Side-chain recognition between a minibinder and an archaeal ACT domain-containing protein

The target was an ACT domain-containing protein from Archaea.

Target sequence: MHPAVIKHFMRYPSQLKVVKLLLSNGMCIKNGRVYSGEVEIADTAIARVVDVDRRIVRTAIETIEKDDELSKIFSLILPTTMLKDVASVMNWGCIEIVPSNANEPGILASVASIIAETGISIRQSMVDDPDLTESPKLYVITDEPVPSKIIPTLMECKGVKSLTIH

Starting binder sequence: VKIRFDSRKAAMELFIEVLEAFEDGAMSRGKRLRITLDFEDPPSLEVEAGEPTDPRVAERLRFFRRRQ

Here is the predicted structure of the unmutated complex.
């Protein structure tokens, strides 16, 4: 969790739930209002999802905007489409990797290189933020399912603990 | 289903066999497909999928479940 978030919200678990929702859903704050991209998200909708009073949502937003660092961070957040569950409907490939150490460099590069050798294009890749997730994963969505023959090579990549195929 | 193995090699071999069954149409995706190979100790394979369309695949999966 980012130090500025911890500094302001560690003692306020209900407000922290709000902040975590904003970060995990890519929601930004502009002029006292929450947005997903250009779509305004009502305080009451947020409150319902995290099961807190809407005034807690309002308080969390105001705390963020009062702090120069948090205000800047939250003004820049954008959502992105996570394609992992769409992949099966579209007959794309989807690979999830749990690294042995989420902070070890080079795992994505190794996986991407192996996939590239098959001639299959990567449509999306994403690494979970270790500050937001206890068990961060690497996701790779490909234009078509990867062939089973490369699986041993993927599992032998340094730092790969587990591999999930969707 | 989750299956534990004495070795990483055995887990990998079944993982590939299951994936090949999907490639060949011998096993359906069902509502959701998730096949996880985990190299922790003990190594394990977890499969969440539809029903096998090939009786040989179905029998092999039942065999491994009974041994758990």
């Amino acid at each position: 969790m980012h130090p500025a978030v911890i500094k302001h919200f560690m003692r306020y678990p209900s407000q922290l739930k709000v902040v975590k929702l904003l970060l995990s859903n890519g929601m930004c704050i502009k002029n006292g209002r929450v947005y997903s991209g250009e779509v305004e998200i009502a305080d009451t909708a947020i409150a319902r999802v995290v099961d807190v009073d809407r005034r807690i949502v309002r308080t969390a937003i105001e705390t963020i905007e009062k702090d120069d660092e948090l205000s800047k961070i939250f003004s820049l957040i954008l959502p992105t489409t996570m394609l992992k569950d769409v992949a099966s409907v579209m007959n794309w490939g989807c690979i999830e990797i749990v690294p042995s150490n989420a902070n070890e460099p080079g795992i994505l590069a190794s996986v991407a290189s192996i996939i590239a050798e098959t001639g299959i294009s990567i449509r999306q890749s994403m690494v979970d933020d270790p500050d937001l997730t206890e068990s961060p994963k690497l996701y790779v969505i490909t234009d078509e399912p990867v062939p089973s023959k490369i699986i041993p090579t993927l599992m032998e990549c340094k730092g790969v603990k587990s591999l999930t195929i969707h | 289903v989750k299956i534990r193995f004495d070795s990483r090699k055995a887990a990998m071999e079944l993982f590939i066999e299951v994936l090949e069954a999907f490639e060949d149409g011998a096993m359906s995706r069902g509502k959701r497909l998730r096949i996880t190979l985990d190299f922790e100790d003990p190594p394990s394979l977890e499969v969440e999928a539809g029903e096998p369309t090939d009786p040989r695949v179905a029998e092999r999966l039942r065999f491994f479940r009974r041994r758990q």

Every structure and binding outcome described here was predicted by computation, not measured.

1. Were the binder to take on F15P+L37N, the predicted result would be weaker binding than in the starting design, which served as the first template. Neither molecule had a reliable placement on the target, so contacts could not explain the loss, although proline may have disrupted the binder's first helix.

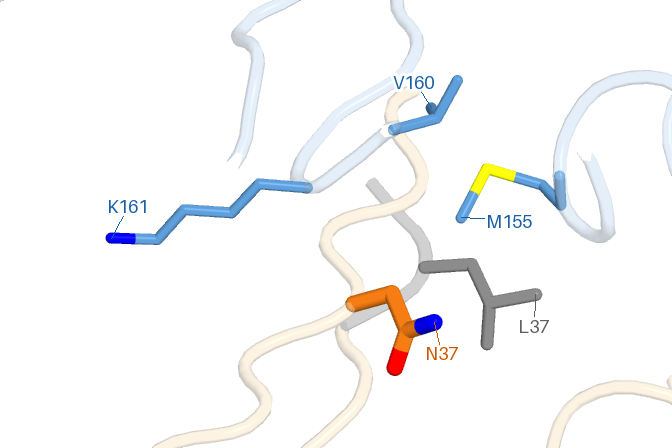
L37N near target M155, V160 and K161, with the old binder laid onto the new pose, the old side chain gray, the new one orange and target residues blue. Here and below, any dashes link polar atoms that lie close in one sampled model; the text follows the consensus of the predictions, so the two can differ.

2. With F15L+T36A, the computed affinity for the target fell. The edits shrank a hydrophobic side chain on the first helix and removed a hydroxyl group from the second strand. Again no dependable binding mode emerged to account for the result.

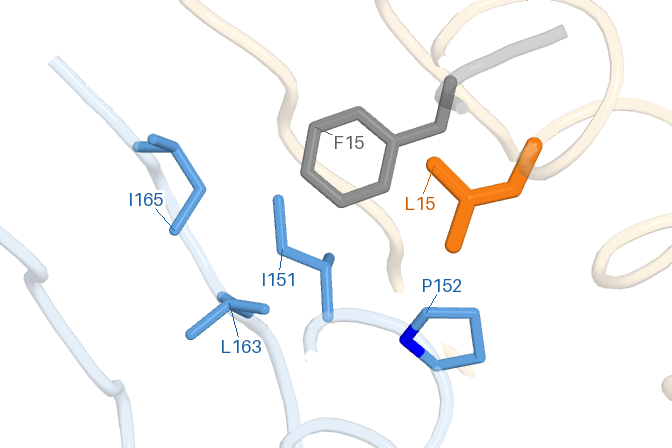
F15L beside target I151, P152, L163 and I165.

3. The R34L+T36S mutant was predicted to be a worse binder than the template. Its second strand lost a positive charge and a methyl group, but its position on the target remained too uncertain to interpret.

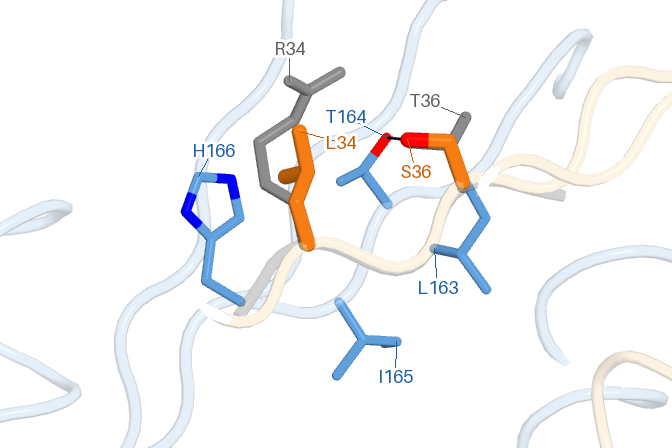
R34L+T36S with target L163, T164, I165 and H166.

4. Mutant E23R+I35L behaved in the models as a greatly improved binder and became the template. The complex now had a defined geometry: R23, on the first helix, hydrogen-bonded to the backbone of target V146, while L35, on the second strand, paired backbone to backbone with target I165. Arginine can donate a hydrogen bond to a carbonyl, as glutamate cannot, and leucine may have helped seat the strand. Neither edit was tested alone.

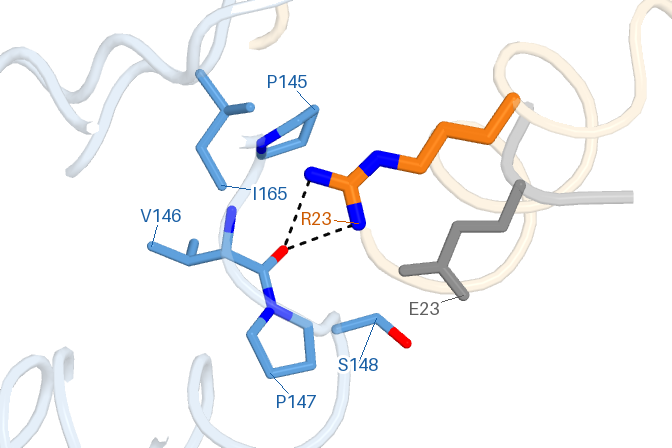
E23R beside target P145, V146, P147 and S148.

5. In silico, the affinity of L37R+E40Q declined sharply relative to the template. Binder L37 had rested against target M155 and paired with the backbone of target L163. R37 still touched M155 and hydrogen-bonded to its backbone, but paired with target K161 instead, while loop residue Q40 lost the salt bridge that E40 had made to that lysine. The binder shifted, and its L33 now paired with target I165, suggesting that the strand had slipped into a poorer register.

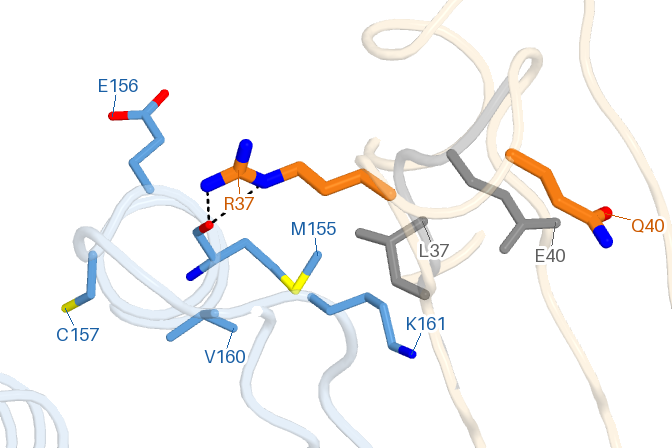
L37R+E40Q near target M155, V160 and K161, with the old binder laid onto the new pose.

6. Were the first helix to take on F15Y+I16M, the expected result would be a large loss of binding. F15 had contacted target I151 and I165, whereas Y15 kept only I151, and binder L19 also parted from I165. M16 reached target S148 and I151 in addition to P152. The wider reach apparently did not compensate, perhaps because tyrosine's hydroxyl suited this hydrophobic patch poorly.

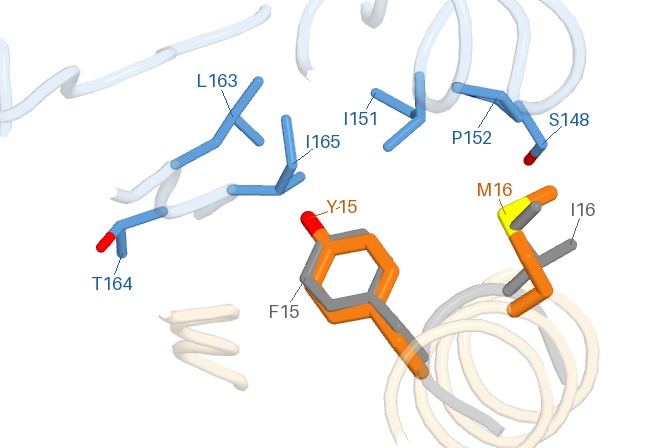
F15Y+I16M with target S148, I151, P152 and I165.

7. With R32M+L37I, the modelled affinity dropped. Loop residue R32 had grazed target D85 and S88, while M32 made no lasting contact. I37 preserved leucine's interactions and added packing against target L163 and a hydrogen bond to target S162. Loss of a positive charge near D85 may have outweighed these gains, or the branched isoleucine may have fitted less comfortably.

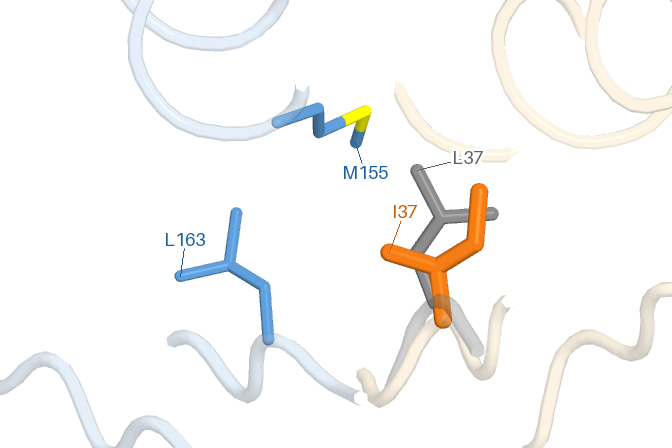
L37I beside target M155 and L163.

8. The L35K+L37H mutant was, by prediction, a far worse binder than the template. The two leucines had paired through their backbones with target I165 and L163, but the mutant could not be placed reliably. Lysine and histidine offer the same backbone groups, so the pairing probably also relied on hydrophobic side chains to hold the strand in place.

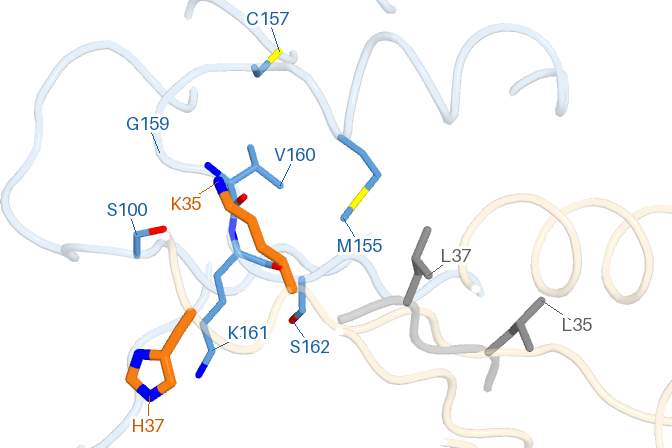
L35K+L37H laid onto the template's pose, near target M155, K161 and S162.

9. Mutant R34Q+T36F behaved computationally as a severely compromised binder. On the second strand, R34 had formed a salt bridge with target E96 and a hydrogen bond with target H166, despite the like charge of target K137 nearby. T36 had hydrogen-bonded to target T164. No convincing complex remained, plausibly because this polar patch needed the charge, the small hydroxyl side chain, or both.

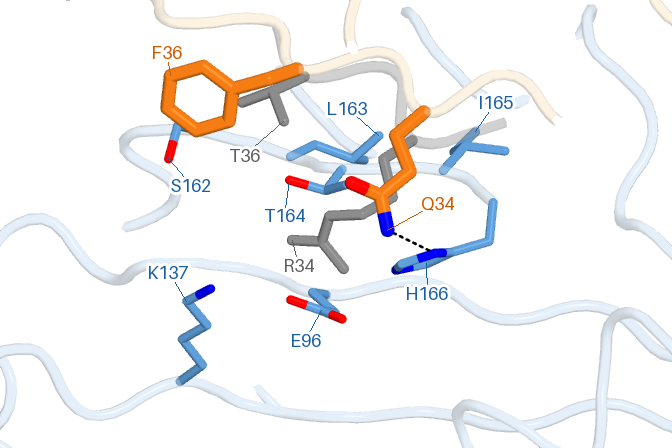
R34Q+T36F with target E96, K137, T164 and H166.

10. In silico, the affinity of F15E+R23E declined steeply. The template's helix had contacted target I151 and I165 through F15 and target V146 through R23, whereas the mutant had no settled binding mode. Glutamate seemed unsuited to both sites, being costly to bury and unable to donate a hydrogen bond.

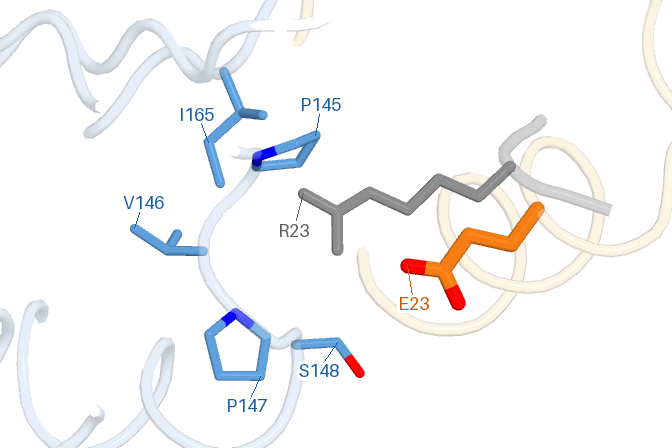
R23E laid onto the template's pose, near target V146, P147 and S148.

11. Were the binder to adopt R23G+E40D, the predicted result would be much weaker binding. D40 retained the salt bridge to target K161, but G23 lost the hydrogen bond to target V146, and binder R34 lost its bond to target H166. The contacts pointed toward glycine, which also destabilizes helices, although its effect was not isolated.

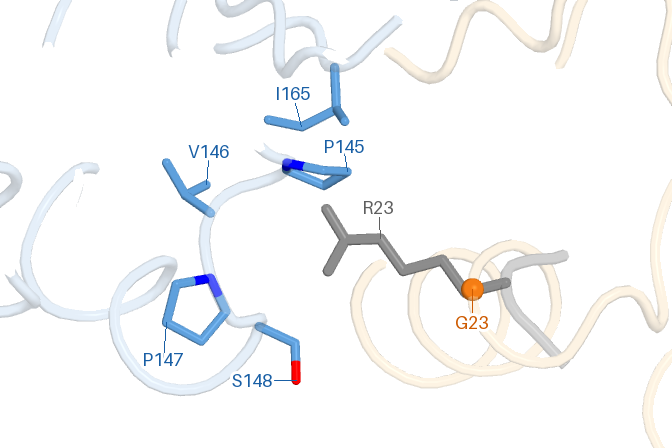
R23G beside target P145, V146 and S148.

12. With M12A+R23H, the computed affinity fell heavily, and the binder's placement became uncertain. Helix residue M12 had lain against target P152 and M155. Alanine was probably too small to cover them, and histidine may have been too short to reach target V146 as arginine had.

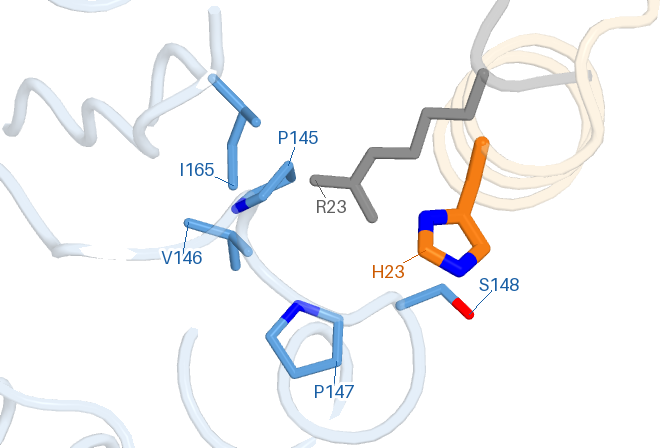
R23H with target V146, P147 and S148.

13. The D24A+V47I mutant was predicted to be a better binder than the template, and replaced it. Neither position touched the target consistently before or after, although binder R34 gained contact with target T164. The benefit may have been indirect, since alanine favors a helix and isoleucine could have improved packing around the third strand.

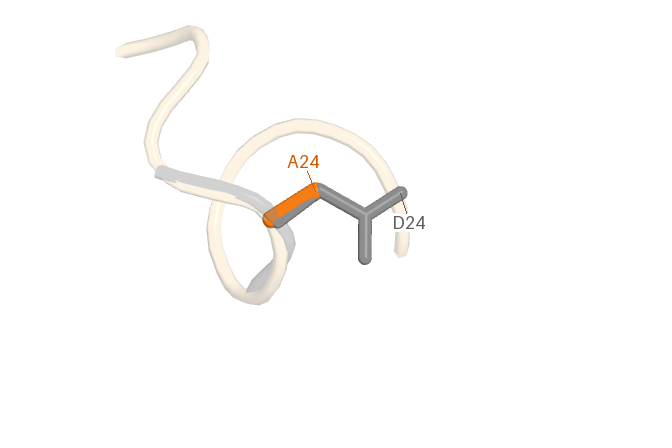
D24A, with no target residue near enough to draw.

14. Mutant L19W+R23K behaved in the models as a much poorer binder. Helix residue L19 had leaned on target I165, and W19 spread onto target P145, S148 and H166 as well. However, K23 bonded to target S148 in place of the V146 backbone, and binder E40 lost its salt bridge to target K161. The bulky ring or the changed hydrogen bond may have disturbed the fit.

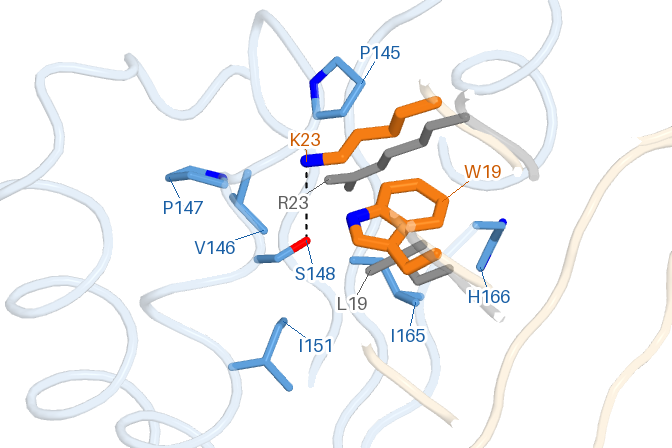
L19W+R23K among target P145, V146, S148, I165 and H166.

15. In silico, the affinity of R32V+D38P sank far below the template's. R32 had hydrogen-bonded to the backbone of target D85, whereas V32 only brushed target S88. D38 had rested on target S162, which P38 scarcely reached. Binder M12 also left target I151, and E40 lost its salt bridge. Proline, with its constrained backbone and missing amide hydrogen, may have distorted the end of the pairing strand.

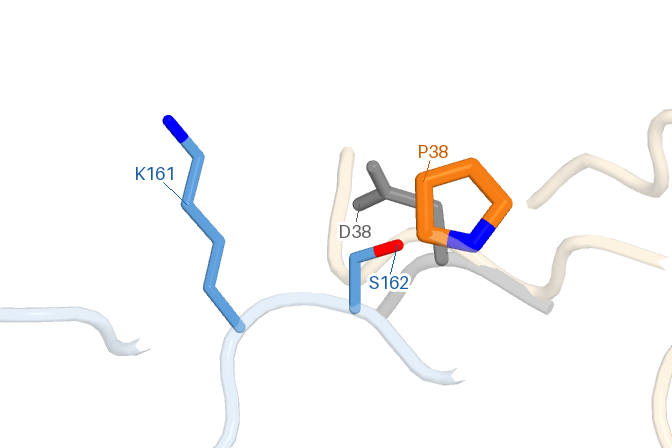
D38P beside target K161 and S162.

16. Were the second strand to take on L35E+D38E, the expected result would be reduced binding. E35 kept the backbone bond to target I165, and E38 stayed against target S162. The contacts thus gave no explanation, though a charge in place of leucine may have weakened the binder's own packing.

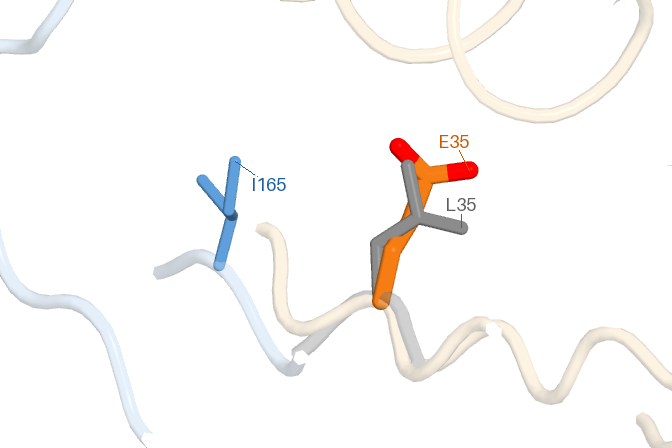
L35E next to target I165.

17. With S28F+L45I, the predicted affinity rose, and this mutant became the template. Binder position 28 lay in a loop and position 45 on the third strand, and neither engaged the target steadily in either form. The contacts left the gain unexplained; a more stable binder fold was one possibility.

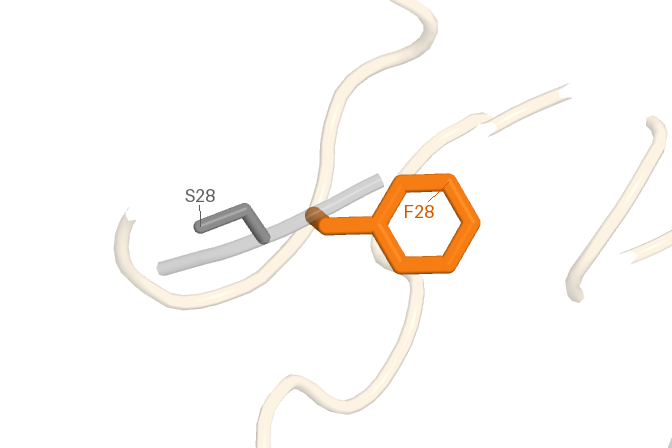
S28F, with no target residue close enough to show.

18. The K31G+L33M mutant was computed to be a worse binder than the template. In this binder loop, position 31 had no persistent target partner, and M33 skimmed target I165 and H166 just as leucine had. With contacts unchanged, added flexibility from glycine was a possible cause.

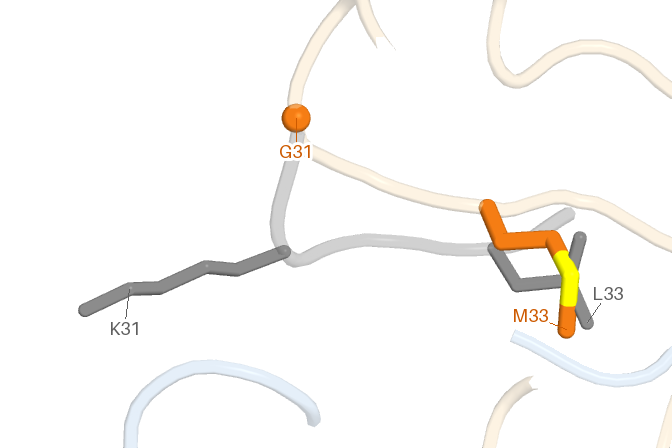
K31G+L33M, with no target residue within drawing distance.

19. Mutant K31G+F39L behaved in the predictions as a compromised binder. Loop residue F39 had touched target M155 and paired with the backbone of target K161. L39 kept only the M155 contact, and binder M12 withdrew from target I151. The aromatic ring may have secured this end of the pairing, but G31, still without a target partner, could also have contributed.

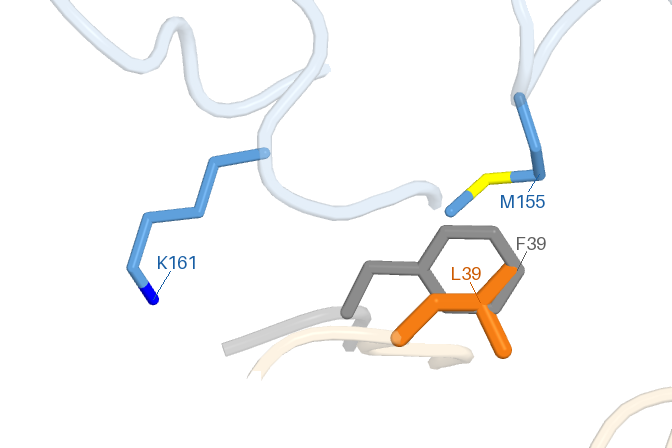
F39L beside target M155 and K161.

The best design was mutant 17, which carried E23R+D24A+S28F+I35L+L45I+V47I. It had a confidently modelled interface and was predicted to bind far better than the starting design.

Final binder sequence: VKIRFDSRKAAMELFIEVLEAFRAGAMFRGKRLRLTLDFEDPPSIEIEAGEPTDPRVAERLRFFRRRQ

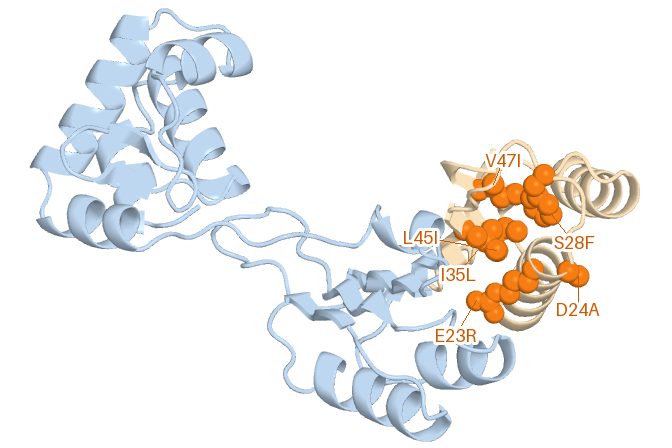
The whole final complex, with the target pale blue, the binder pale orange and side chains that differ from the start as orange spheres.

The predictions favored a binder that paired its backbone with the target's last strand, with binder L35, L37 and F39 bonded to target I165, L163 and K161, respectively. Hydrophobic side chains at those binder positions alternated with polar ones: R34 by target E96, T36 by target T164, D38 by target S162 and E40 by target K161. Binder R32 added a salt bridge to target D85 and a hydrogen bond to target S88.

Alongside the strand, the models favored a helix whose nonpolar M12, F15, I16 and L19 covered target I151, P152, M155 and I165, with binder E20 bonded to target S148 and an arginine at binder position 23 reaching the backbone of target V146. Edits outside the contact surface also brought predicted gains.

Because edits came in pairs, individual preferences remained inferences. On that basis, the predictions argued against replacing binder R23 or R32, making its hydrophobic positions polar, putting proline in the pairing strand or glycine at position 31, and enlarging helix side chains merely to add contacts.